# A helical minibinder against a GatB/YqeY domain-containing protein

The target, a GatB/YqeY domain-containing protein: MSEIKMKLQNDLKNAMKTQDTFMRDVIRFLMSALKQIEVDERKELSDADIIKIIQKSLKQRDDASLAFKEAGRMDLYEKEMKEASILKAYLPEQLSDEALRAILSKHIQALGLSNMKEIGKLMGAVLSECEGVADGKRINAIAKELLA

The starting binder, 67 residues long: MSRRYTPEQEAALDEIEALVDALMRSSEASKRALGRALKFYFRERLLDADAIFEHVDLARRVYREAQ

The two are predicted to dock like this:
Amino acid sequence: MSEIKMKLQNDLKNAMKTQDTFMRDVIRFLMSALKQIEVDERKELSDADIIKIIQKSLKQRDDASLAFKEAGRMDLYEKEMKEASILKAYLPEQLSDEALRAILSKHIQALGLSNMKEIGKLMGAVLSECEGVADGKRINAIAKELLA
Amino acid sequence: MSRRYTPEQEAALDEIEALVDALMRSSEASKRALGRALKFYFRERLLDADAIFEHVDLARRVYREAQ
Repeated sequence: MSEIKMKLQNDLKNAMKTQDTFMRDVIRFLMSALKQIEVDERKELSDADIIKIIQKSLKQRDDASLAFKEAGRMDLYEKEMKEASILKAYLPEQLSDEALRAILSKHIQALGLSNMKEIGKLMGAVLSECEGVADGKRINAIAKELLA
Repeated sequence: MSRRYTPEQEAALDEIEALVDALMRSSEASKRALGRALKFYFRERLLDADAIFEHVDLARRVYREAQ
């Protein structure tokens, strides 16, 4: 069983024991989503698979929270932000800026990139390597700095 | 057919979709943004069958308050 799934199960047990209904509901929701994917794809999910699912959920929640804020529903915005903060705790330690810069610089050199119009090539090249351990906004910001 | 949802849960899911769609068809940009937000908010949350009735209640309240 993946380490992330074990942590989720333990945290669910603790949330039920302490009657933390908000935490319980967030964890149950994630675990239900993981189960659905395991059934649909007929496979047991690895930690790497679960990280991708959590990151997708976080992006979708960020998009929903911004839409709620745009619509003037700050109550729903705040709920989404709180749920997102709980889910972030299950992601592995993120790459430092120094480590991410090193990865991006390596690909820039390998591909011979020199300017901002090539940023799409750089982003495409690093997507899989940085998946799960660096936020796309961070990657893009540092890439812009390096190609400037 | 064998289903993950009871007829009552299916009706609630249909109502959520109808309320979201009604907001997204509004002539008011703020209601359309709210509809898009609810559609996205529910996209993965409706996988939790135990929460479906909570979600339809939320959708009803949001729709009513937007009027």

The site is mostly helical. It offers nonpolar surface at F29, A64, A67, F68, A71 and L76, among charged residues that include R28, R61, D63, E70, R73, K79, E80 and E83. The binder faces it with helices 2 and 3.

All structures and binding effects here are computed, and none has been tested by experiment. Each mutant is made from, and compared with, the best design so far, which we call the parent.

## Helix 2 at target F68

Q: Binder A37, in helix 2, packs against target F68. Does A37S cost us any predicted binding?

A: No, predicted binding holds, and the parent stays. Serine still touches F68, packs against target A64 and hydrogen-bonds to its backbone. The hydrogen bond may only repay the cost of taking a hydroxyl out of water.

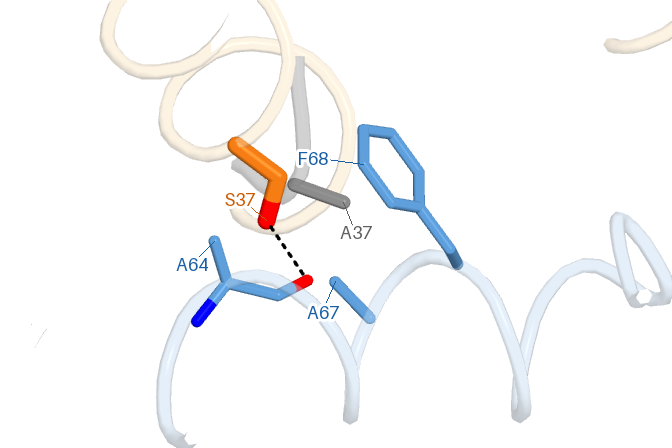
A37S beside target A64, A67 and F68, with the old side chain gray, the new one orange and target residues blue. Throughout, dashed lines are the polar contacts of just the one model drawn; a bond that most other predictions lack is treated as absent in the text.

Q: Binder L34, also in helix 2, rests on target F68 and A71. Does L34F improve the modelled fit?

A: No, predicted binding is about unchanged. The ring keeps both contacts and reaches target R73 and L76, while binder L58 loses its hold on L76. One contact may simply replace another.

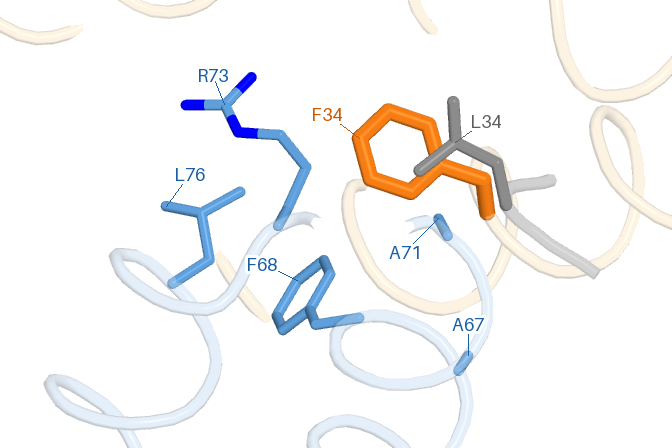
L34F with target F68, A71, R73 and L76.

Q: L34M puts a flexible chain where leucine meets target F68 and A71. Should we expect it to keep, gain or lose binding?

A: It is likely to keep it. Methionine packs against F68 but gives up A71, which suggests some freedom in how this position covers the patch.

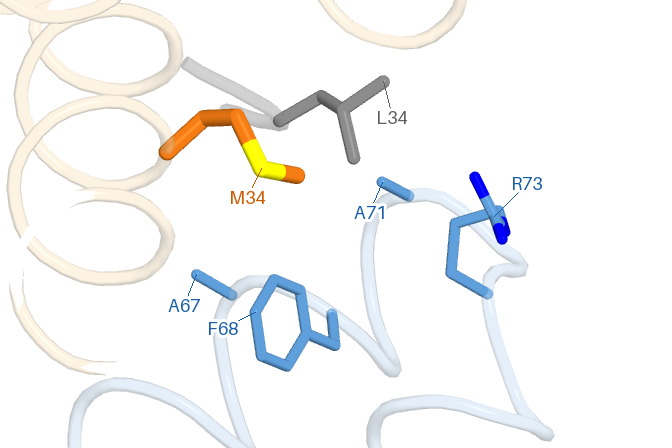
L34M with target A67, F68, A71 and R73.

Q: Is L34W, at the same contact with target F68 and A71, expected to increase affinity?

A: No, a decrease is expected, and we keep leucine. The mutant cannot be placed reliably on the target. Since phenylalanine and methionine are tolerated, the double ring probably exceeds the available room.

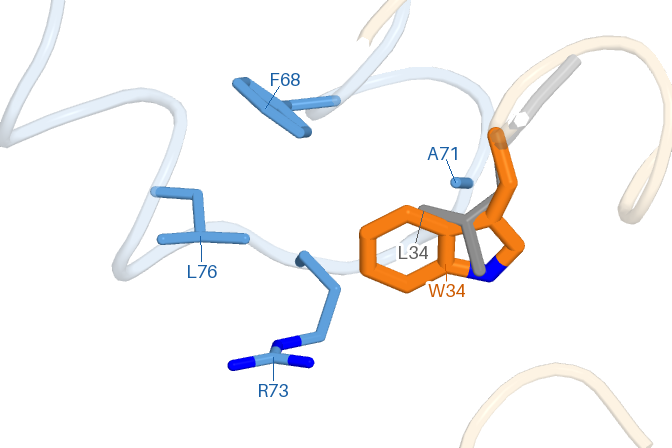
L34W with target F68, A71, R73 and L76.

Q: Back at the alanine that touches target F68, does A37R cost us any predicted binding?

A: Yes, predicted binding falls, and the parent stays. No dependable binding arrangement emerges. A long, charged chain is plausibly hard to house where alanine and serine fit.

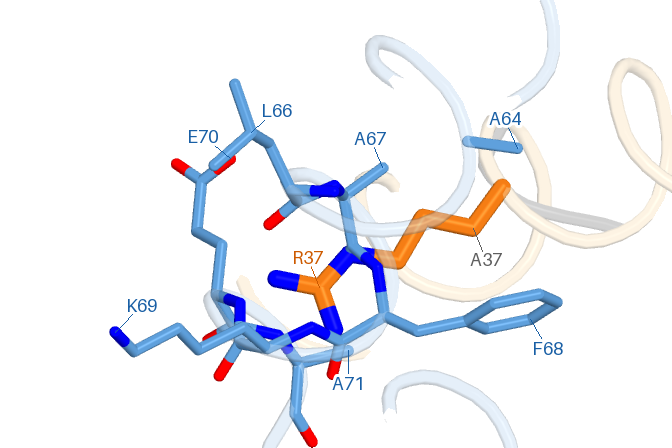
A37R laid onto the parent's pose, near target A64, A67, F68 and E70.

## Around helix 3 and the adjoining loop

Q: Binder V62, in helix 3, only grazes target R73 and L76. Does V62F improve the modelled fit?

A: No, predicted binding is much the same, so valine stays. Phenylalanine packs against both residues, but binder L58 again loses L76. As with L34F, the exchange may cancel out.

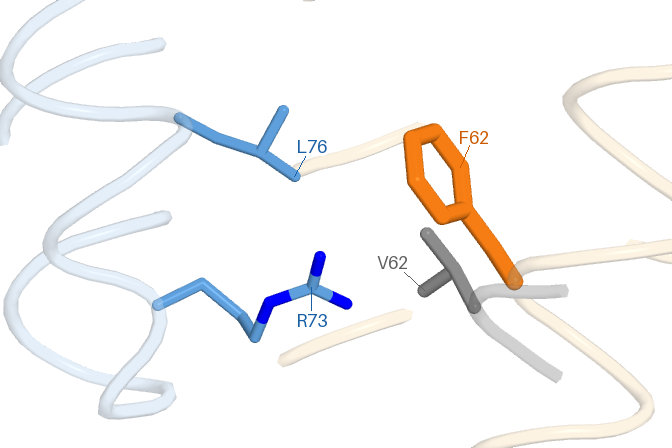
V62F with target R73 and L76.

Q: Binder L47, in the loop between helices 2 and 3, brushes target S32. Should we expect L47N to keep, gain or lose binding?

A: It is likely to gain, and L47N becomes the parent. Asparagine also just brushes S32, and binder L58 loses its packing on target L76, so the contacts do not explain the gain. Asparagine may suit the loop's backbone or its exposure to water better.

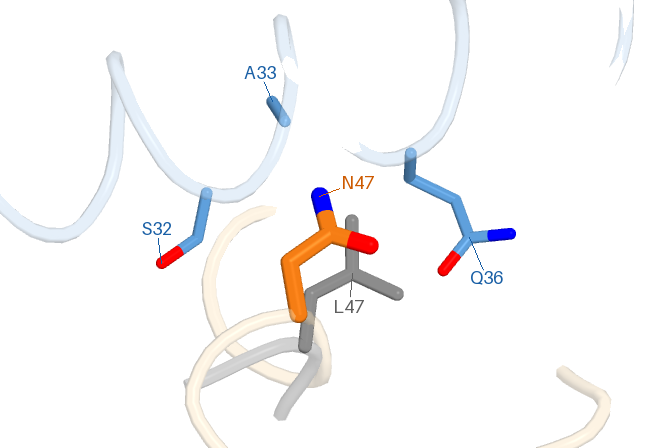
L47N with target S32, A33 and Q36.

Q: In this parent, binder A37 on the neighbouring helix 2 packs against target A64, A67 and F68. Is A37L expected to increase affinity?

A: No, a large decrease is expected, and the mutation is dropped. The model finds no convincing way to seat this binder. Leucine is nonpolar like the patch, yet fares badly as arginine does, so size is the likely problem.

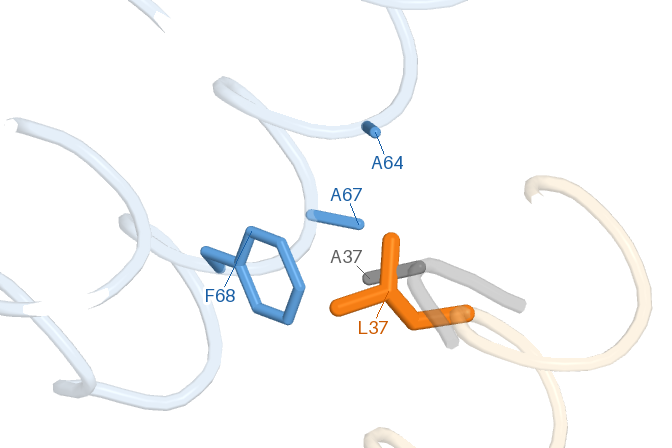
A37L with target A64, A67 and F68.

Q: Binder H55, in helix 3, has no consistent contact with the target. Does H55F cost us any predicted binding?

A: No, predicted binding holds, and the parent stays. Phenylalanine finds no lasting partner either, so its nonpolar surface apparently goes unused.

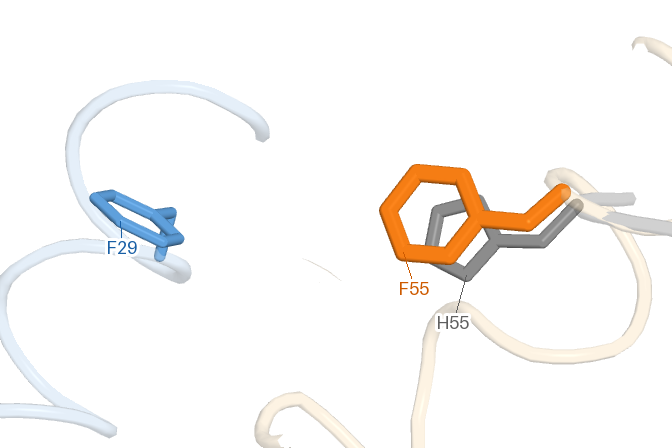
H55F with target F29.

## The arginines of helix 2

Q: Binder R45 packs against target F29 and forms salt bridges with E80 and E83, although the positive R61 and K79 lie close. Does R45W improve the modelled fit?

A: No, predicted binding worsens sharply, and the complex becomes uncertain. Tryptophan could in principle pack against F29, but it cannot supply a charge for the glutamates.

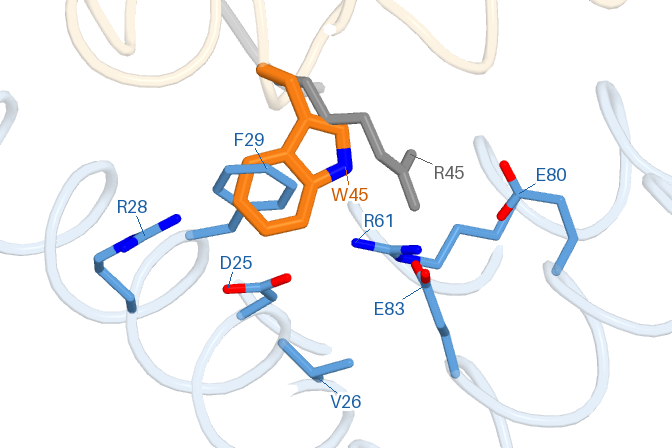
R45W laid onto the parent's pose, near target F29, R61, E80 and E83.

Q: R45Y gives that same contact with target F29, E80 and E83 a smaller ring with a hydroxyl. Should we expect it to keep, gain or lose binding?

A: It is likely to lose heavily, so arginine stays. Again there is no trustworthy placement. Both mutants suggest that the salt bridges outweigh any nearby repulsion, though the bulk of the rings may also matter.

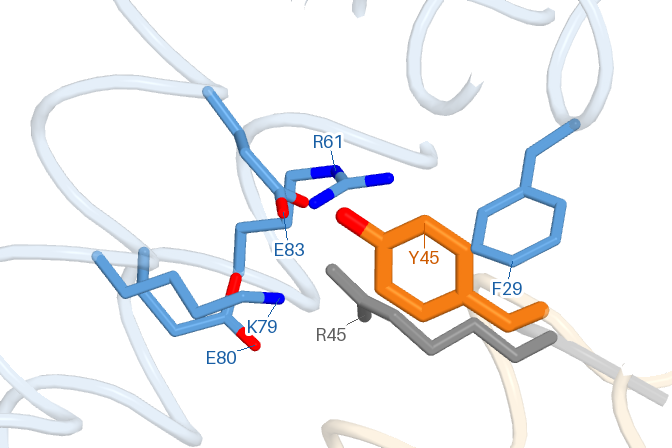
R45Y laid onto the parent's pose, near target F29, R61, K79, E80 and E83.

Q: Binder R36 makes only glancing contact with target E70. Is R36T expected to increase affinity?

A: No real change is expected, and the parent stays. Threonine has no regular contact with the target. Elsewhere, binder R3 gains a hydrogen bond to target Q36, and binder E44 packs against target F29. In this parent, R36 appears to contribute little.

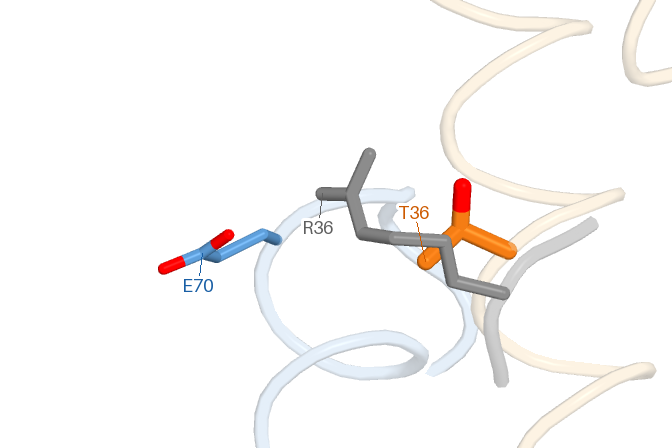
R36T with target E70.

## Along the faces of helices 2 and 3

Q: Binder F40, in helix 2, lies against target D63 and A64. Does F40H cost us any predicted binding?

A: No, predicted binding holds, and the parent stays. Histidine packs against the same residues, so this partly polar surface seems indifferent to how oily the side chain is.

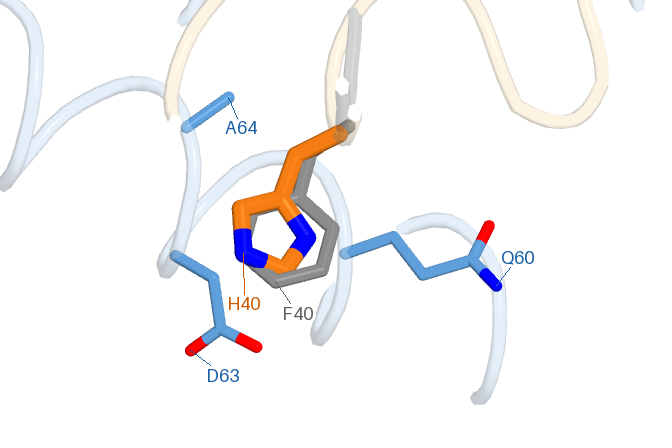
F40H with target Q60, D63 and A64.

Q: Binder A37 still packs against target A64, A67 and F68. Does A37G improve the modelled fit?

A: Yes, predicted binding improves greatly, and L47N/A37G becomes the parent. Glycine scarcely touches those residues, but contacts appear elsewhere: binder A33 on target E70, binder D48 on target S32, and binder V62 on target L76.

Removing the methyl group probably lets the helices settle together, outweighing glycine's usual cost to helix stability. That reading fits the series, in which serine is tolerated while arginine and leucine are not.

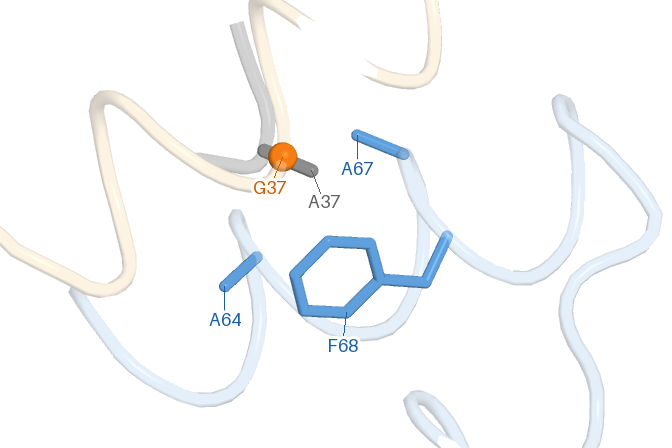
A37G with target A64, A67 and F68.

Q: Binder H55 remains without a steady partner on the target. Should we expect H55Q to keep, gain or lose binding?

A: It is likely to gain, and H55Q is carried forward. Glutamine lightly touches target F29, and binder N47 now packs against target A33. These modest changes explain little. Glutamine favors helices more than histidine or phenylalanine does, which may help, although H55F was tried in a different parent.

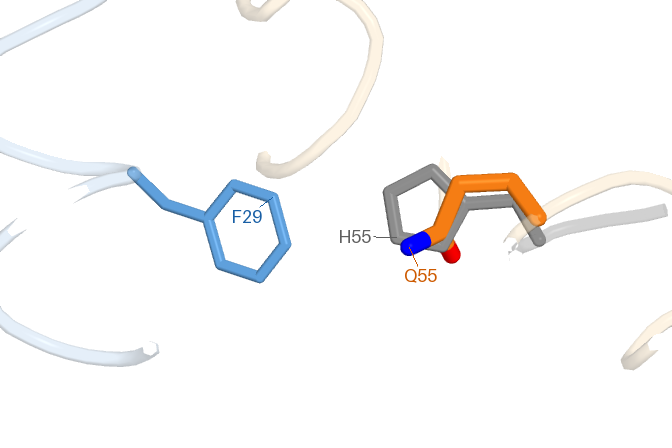
H55Q with target F29.

Q: Binder F40 still covers target D63 and A64. Is F40D expected to increase affinity?

A: No, little change is expected, and phenylalanine stays. Aspartate keeps the A64 contact but brings its negative charge near D63, while binder E44 gains packing on target R61. Together with F40H, this suggests a permissive position.

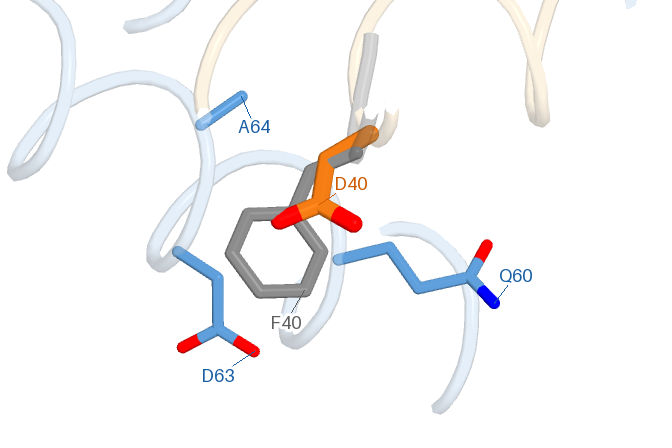
F40D with target Q60, D63 and A64.

## What this target wants

The best design is A37G/L47N/H55Q. It is predicted to bind far better than the starting binder, and its interface is modelled with confidence.

Its sequence: MSRRYTPEQEAALDEIEALVDALMRSSEASKRALGRGLKFYFRERLNDADAIFEQVDLARRVYREAQ

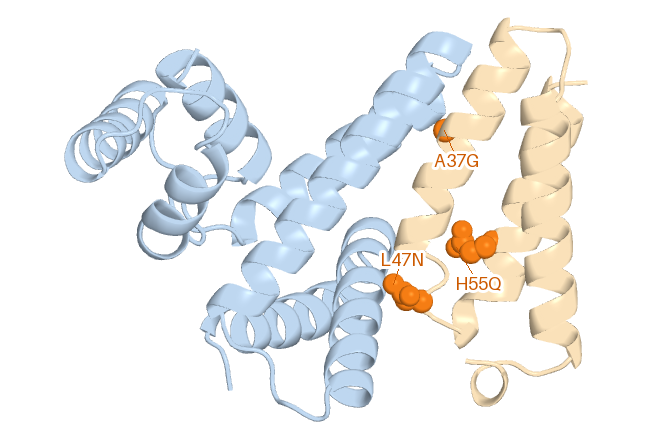
The final complex, with the target pale blue, the binder pale orange and the side chains that differ from the start as orange spheres.

The predictions favor a close approach of helix 2 to target A64, A67 and F68, with glycine at binder position 37. Around it, binder L34, L38 and Y41 pack against F68, and Y41 also hydrogen-bonds to target K79. Position 34 suits a moderately sized nonpolar side chain: leucine, methionine or phenylalanine.

They also favor arginine at binder position 45, which packs against target F29 and pairs with E80 and E83. The final model has further salt bridges from binder R36, D48 and E65 to target E70, R28 and R73, respectively, and hydrogen bonds from binder R43 and E44 to target Q60 and S57. Of these residues, only R36 is tested, and it is dispensable in an earlier parent.

At the margins, the predictions prefer the polar amides N47 and Q55, and accept varied chemistry at binder position 40. Phenylalanine at 55 or 62 brings no predicted benefit. The changes to avoid are large side chains at 37, tryptophan at 34, and an aromatic ring in place of R45.